# Minibinder variants against bacterial methionine synthase

The target is bacterial methionine synthase.

Target sequence: MADADHFDKLKQAIIDQDEDEVLEAVNAALADGIGAKTVIDQGLLPGLNVIGEQFEDEEIFLPELMQAALAFQAAMTILEPKIKEEGTAGEKKGVVVLGTVKGDLHSIGKNILKLLYETSGFEAHDLGIDVDLFSFINKAKEVDADIIAISALLTTTLVGQRDVIDALKDAGERDRYKVLVGGGATTREWAESIGADGWAATAYEAVTLSTSLVS

Starting binder: ENIYRVLAELSDLFRRLASASAQRDASPGDHRRRRALLRLALSLFRQIMATLERIVATLEEDQRRSQ

The two are predicted to dock like this:
């Protein structure tokens, strides 16, 4: 079915005030790959406009206006998830691989950081705790990460942050990623000494810094 | 435009439109109230259409950025 035929059916279904006809037309358009924006803009909204004009011209009355509105509202239950998906596609800030270094089992700060990344528009790949250094590097390569965020909460596990950076250097890939370090055992001086791209004292600072680093 | 906020505004407008219609049905013989509720319903319907135009514009902007 040509796109214009879909648009005509969508529009007419609203004008007909027929919920079943509207749902059938919406599902058919979506099945043919027409996006939610186009379904609304080219089909449903033109139909609602006709309904509005008919009401103002006293060709239809409040019950008919309501029936058209309810038919459209039913369509929105199908369209809303797609609208959300389409409306957030251009908001991804970057891709982050995060984890707590090998030998370190602290997860609370990392879990908070993951949530903050996800709600701030980052695609977050959480490796968990006790993460082997090559797991950071392999996952970062696999997902084409922008940032590797490495947590350490024990002075004895700090060396794991340096080991990731050194392994990236040895592989000739250090400049491919921004490396952010944090966790309760870390300091700005430590982060600078190992050549990290940034240091964050809190999960909130980490996301703010990450946003700056991918700009 | 935050798409989640606009969708919430749309949902609220539908609730208000349904309420206005129901209140009008519950007011037989109150001609002044029935006329006021009719004007409100039309206004809410127009706001629904305007909000849909904002959704379309938001999606169009995001589509352009994704190219």

All structures and binding outcomes here are computed predictions, not laboratory measurements.

## The central patch and its flanks

Q: How does M49→I, in the binder's second helix, compare with the starting design?

A: It ranks far higher and becomes the incumbent, the design that subsequent mutants build on and are compared with. Like methionine, isoleucine contacts target L45, L48 and N49, but its stiffer, branched side chain may fit more economically. Elsewhere, binder N2 gains a hydrogen bond to the backbone of target T119, and binder Y4 reaches target E118.

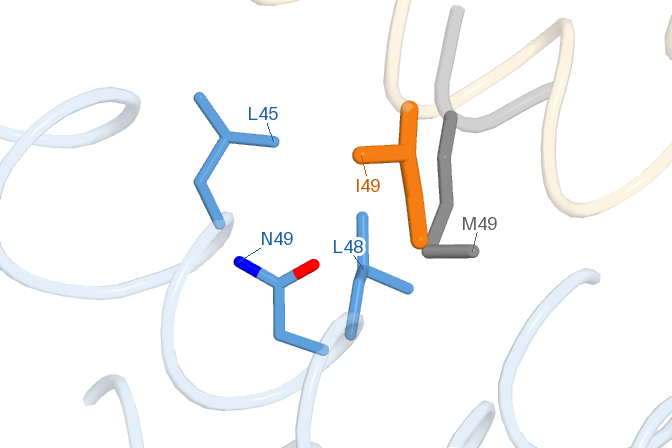
M49→I beside target L45, L48 and N49, with the old side chain gray, the new one orange and target residues blue. Each close-up shows one of several predicted models, with close polar atoms joined by dashes; only those that persist from model to model count as bonds in the text.

Q: What follows from S21→Y in the first helix together with I49→Y?

A: The mutant ranks far lower. Binder S21 normally meets target M66, and binder I49 meets target L45, L48 and N49. With two tyrosines, no reliable binding arrangement emerges, perhaps because one or both rings are too bulky.

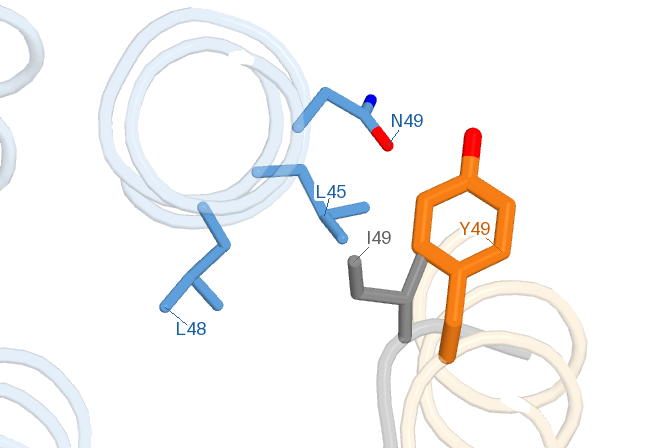
I49→Y overlaid on the incumbent's pose, near target L45, L48 and N49.

Q: How does N2→L, in the binder's opening loop, fare?

A: It is expected to be a much weaker binder. The hydrogen bond to target T119 disappears, leucine finds no stable partner, and the binder shifts, losing contacts with target K84, G87 and E118. This position may prefer a polar side chain.

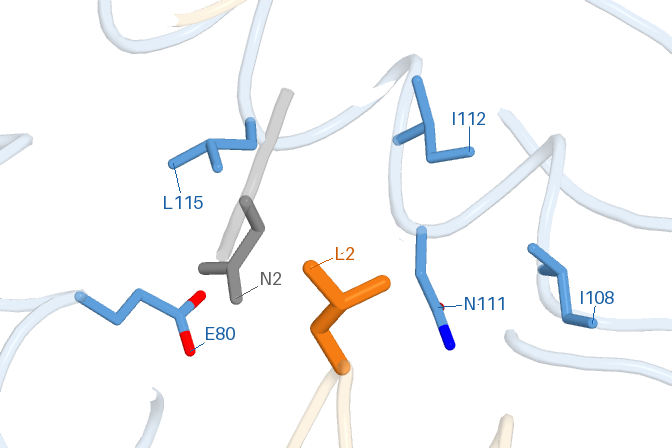
N2→L, with the old binder overlaid on the new pose, near target E80, N111 and L115.

Q: What happens with R46→E and L59→V, both in the second helix?

A: The pair ranks far worse. In the incumbent, R46 forms a salt bridge with target E56, and L59 rests against target K37, I83 and E86. The mutant cannot be placed confidently. Charge repulsion is a plausible cause, though the shorter valine may contribute.

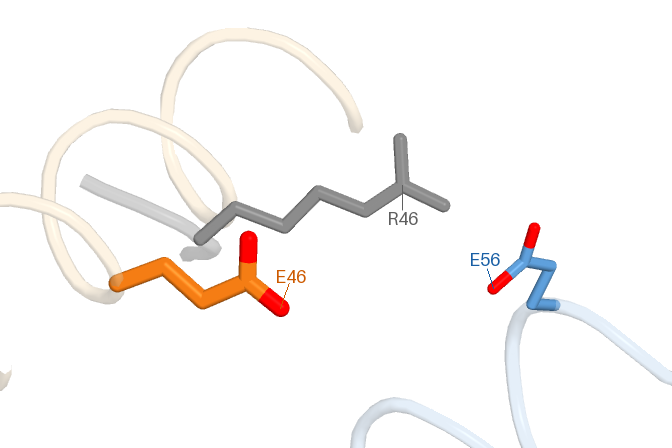
R46→E overlaid on the incumbent's pose, beside target E56.

Q: Where does L52→G with L59→I, along the same helix, rank?

A: It ranks higher, and both replacements join I49 in the new incumbent. Glycine gives up most of leucine's contact with target I40, L45 and F72, while binder I48 now reaches that F72. Binder I59 retains target K37, I83 and E86. These contacts do not clearly explain the gain, and neither replacement can be credited alone.

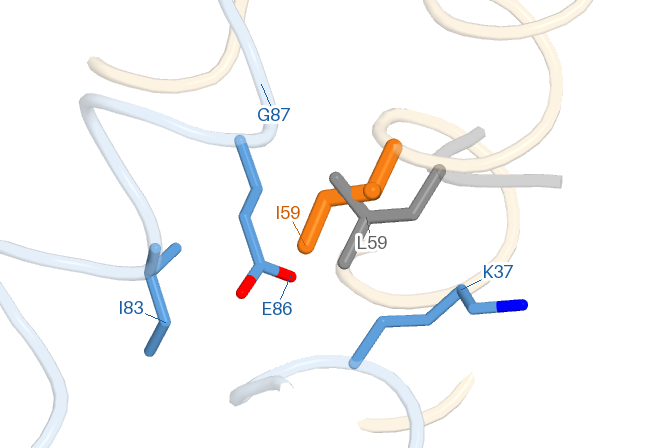
L59→I among target K37, I83, E86 and G87.

## Hydrophobic contacts and the chain ends

Q: What comes of F14→N and V56→E, one in each helix?

A: Much weaker binding is predicted. Binder F14 ordinarily lies against target F72 and Q73, and binder V56 against target K37, I40 and D41. The mutant has no dependable pose, possibly because it loses hydrophobic surface or brings a negative charge near target D41.

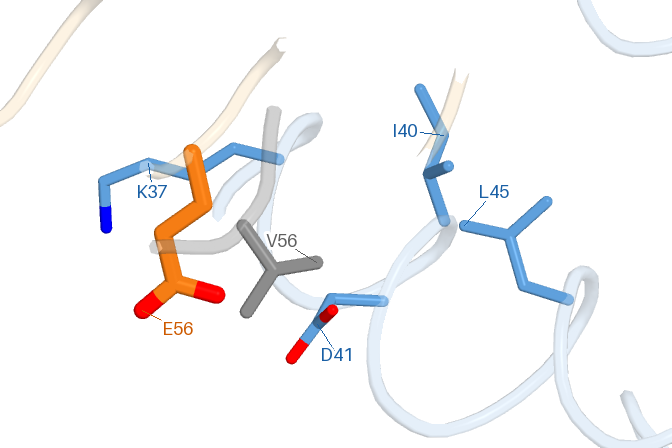
V56→E near target K37, I40, D41 and L45.

Q: How do N2→S and Y4→E, at the binder's N-terminus, affect the ranking?

A: It hardly moves, and the incumbent stays. Binder N2 by now only grazes target T119, so serine has little to lose. Binder E4 keeps tyrosine's contact with target K84 and adds a salt bridge, without evident net benefit.

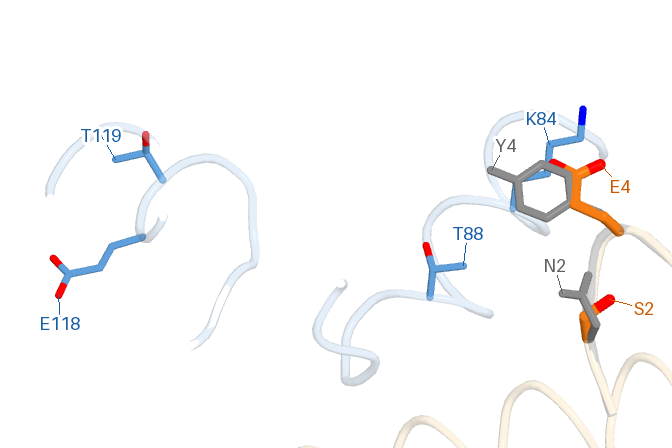
Y4→E and N2→S with target K84, T88, E118 and T119.

Q: What is the effect of F45→I with I59→W in the second helix?

A: This mutant ranks far lower. Binder F45 normally nestles among target L48, I51, G52, L65 and A69, and binder I59 against target K37, I83 and E86. No convincing complex is predicted: isoleucine may underfill the first site, or tryptophan overfill the second.

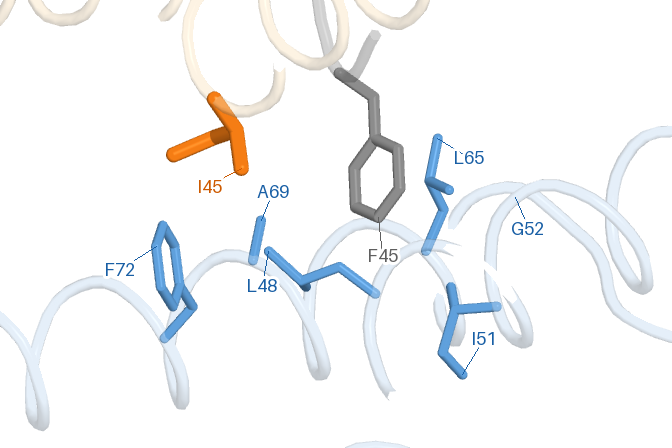
F45→I overlaid on the incumbent's pose, among target L48, I51, G52, L65 and A69.

Q: How does S66→T, near the binder's C-terminus, compare?

A: It ranks about level and is not kept. Serine only brushes target A89 and G90, whereas threonine settles against G90. A little extra contact with this loop seems to matter little.

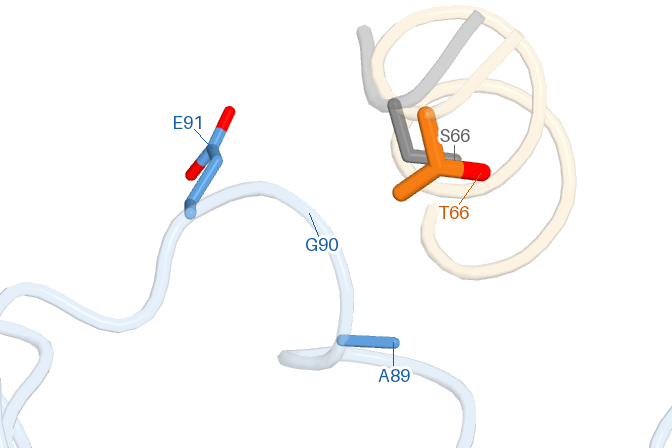
S66→T beside target A89, G90 and E91.

Q: What results from pairing R46→M with E60→D in the second helix?

A: A far weaker binder is expected. The incumbent has salt bridges from R46 to target E56 and from E60 to target K37, while the mutant's placement is uncertain. Methionine cannot form the first bridge, and the shorter aspartate may strain the second.

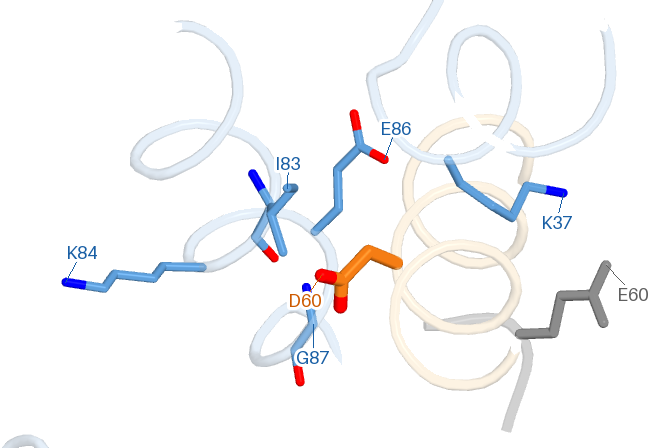
E60→D overlaid on the incumbent's pose, near target K37, I83 and E86.

## Around target M66 and the A89 loop

Q: Where does A41→I, in the second helix, place the design?

A: About even with the incumbent, which stays. Alanine scarcely reaches target L62 and L65, while isoleucine makes firmer contact with L62. Contacts lost elsewhere, with target N49, G52 and F55, may offset that gain.

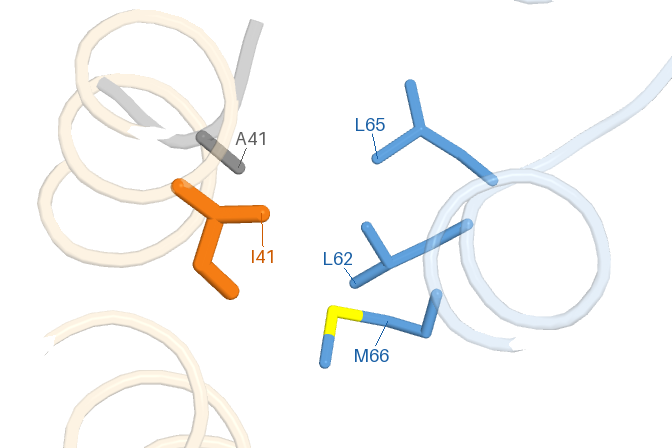
A41→I near target L62, L65 and M66.

Q: How do the first-helix neighbors L17→R and A18→I fare together?

A: They rank far worse. Binder L17 normally rests on target M66, which binder A18 just grazes. Neither new residue holds a steady contact, and the binder shifts. A charge at this hydrophobic spot, or added bulk beside it, could be responsible.

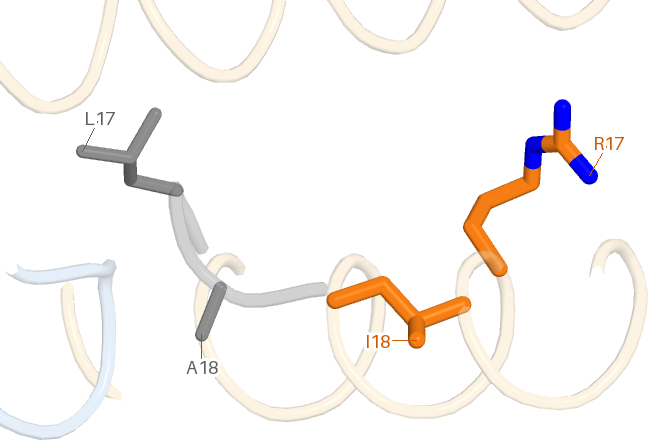
L17→R and A18→I, with the old binder overlaid on the new pose.

Q: What do G52→A and D62→A, both in the second helix, do?

A: The ranking is essentially unchanged, and neither is carried forward. Binder A52 gains contact with target L45 and F72. Binder A62 still touches target G87 but loses aspartate's hydrogen bonds to the backbone of target A89 and G90. Both effects may be small.

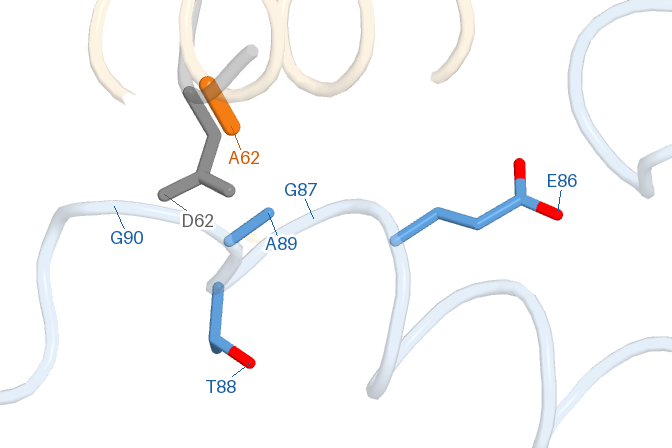
D62→A beside target G87, T88, A89 and G90.

Q: What about F45→W with I48→Y, a helical turn apart?

A: The mutant ranks far below the incumbent. Binder F45 normally fills the site around target L48, I51 and L65, and binder I48 meets target F72. No trustworthy pose remains, suggesting that one or both larger side chains crowd the interface.

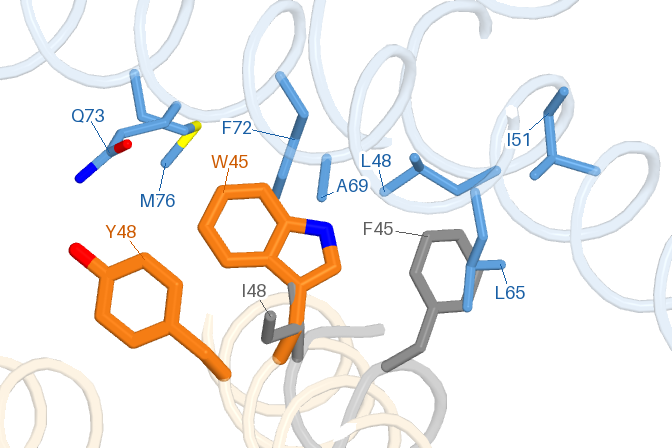
F45→W and I48→Y overlaid on the incumbent's pose, near target L48, L65 and F72.

Q: How does L7→W with F14→E, in the first helix, turn out?

A: Predicted binding is much weaker. The binder moves, and its position 7 trades target I83 and K84 for L62 and M66. Binder E14 finds no stable substitute for phenylalanine's contacts with target F72 and Q73. Either bulk or charge could drive the displacement.

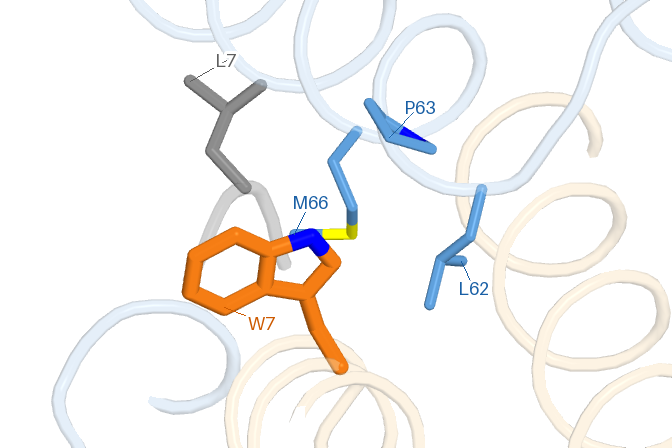
L7→W, with the old binder overlaid on the new pose, near target L62, P63 and M66.

Q: What does L17→Y do on its own?

A: It ranks lower. Tyrosine keeps leucine's contact with target M66, adds target A69 and hydrogen-bonds to the backbone of target L65 and M66. However, binder F45 loses target G52 and binder I49 loses target N49. Similar losses are tolerated with A41→I, so the contacts leave the decline largely unexplained.

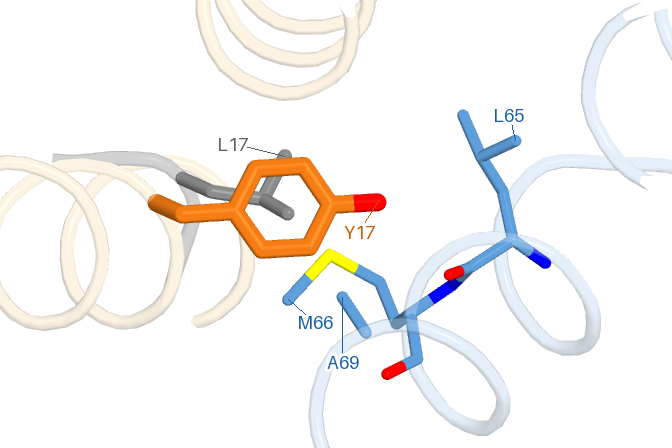
L17→Y beside target L65, M66 and A69.

Q: How does E53→Q with D62→A, in the second helix, compare?

A: It ranks about the same, leaving the incumbent in place. Binder position 53 only skims target L45 either way. Binder A62 touches target G87 and A89 without aspartate's hydrogen bonds, which again appear dispensable.

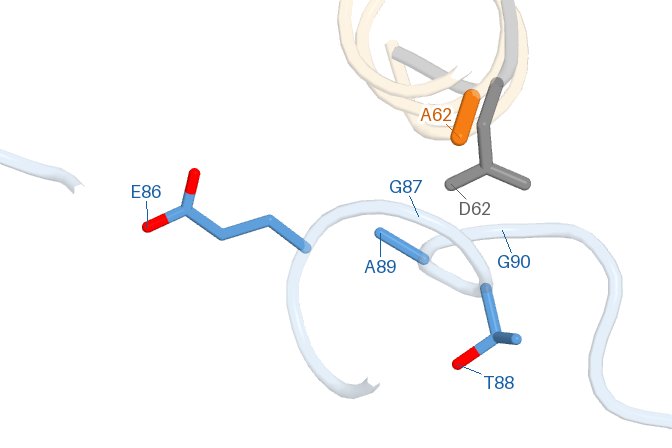
D62→A near target E86, G87, A89 and G90.

Q: What happens when F14→H accompanies D62→F?

A: The mutant ranks far worse. Binder position 14 leaves target F72 and Q73 for target L62. Binder F62 lies against target G87, T88 and A89 without the former hydrogen bonds. Since alanine can do without those bonds, losing F14 or adding bulk at position 62 is the likelier cause.

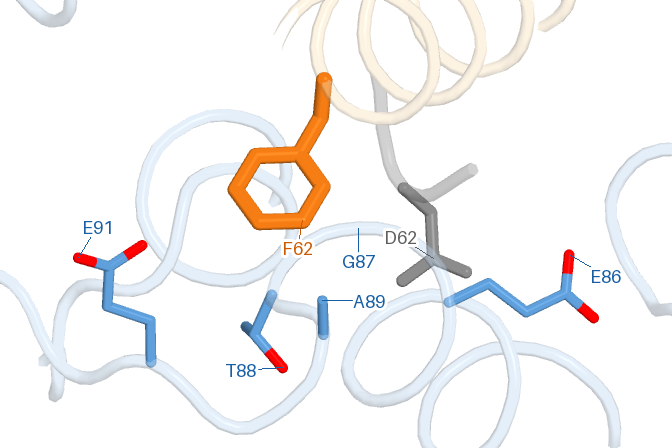
D62→F, with the old binder overlaid on the new pose, near target G87, T88 and A89.

## The whole interface

The best design carries M49→I, L52→G and L59→I. It ranks far higher than the start, and its interface is predicted with confidence.

Final binder: ENIYRVLAELSDLFRRLASASAQRDASPGDHRRRRALLRLALSLFRQIIATGERIVATIEEDQRRSQ

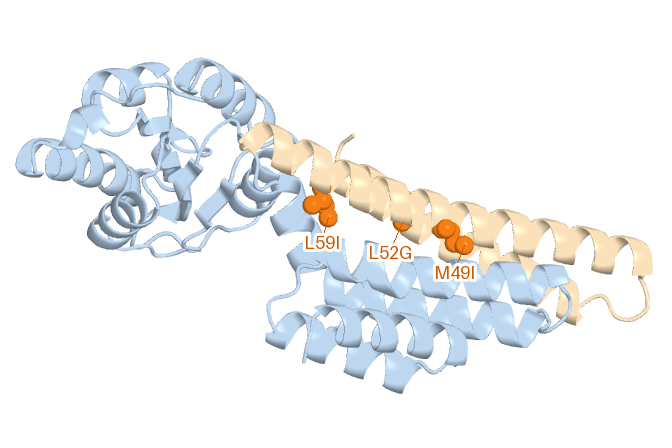
The final complex, with the target pale blue, the binder pale orange and side chains that differ from the start as orange spheres.

The predictions favor a closely sized hydrophobic face across both binder helices. The clearest preferences are isoleucine over methionine at position 49, beside target L48 and N49, and leucine over tyrosine at position 17, against target M66. Paired replacements give less direct support for binder F14 against target F72, binder F45 between target L48 and L65, binder V56 and I59 near target K37, and a positive R46 opposite target E56. Glycine or alanine suffices at binder position 52, while positions 4, 41, 53 and 66 tolerate the replacements tried, and 62 accepts alanine.

The predictions disfavor leucine at binder position 2, along with mutants that put charged, polar or oversized side chains into the hydrophobic face or remove the positive charge facing target E56.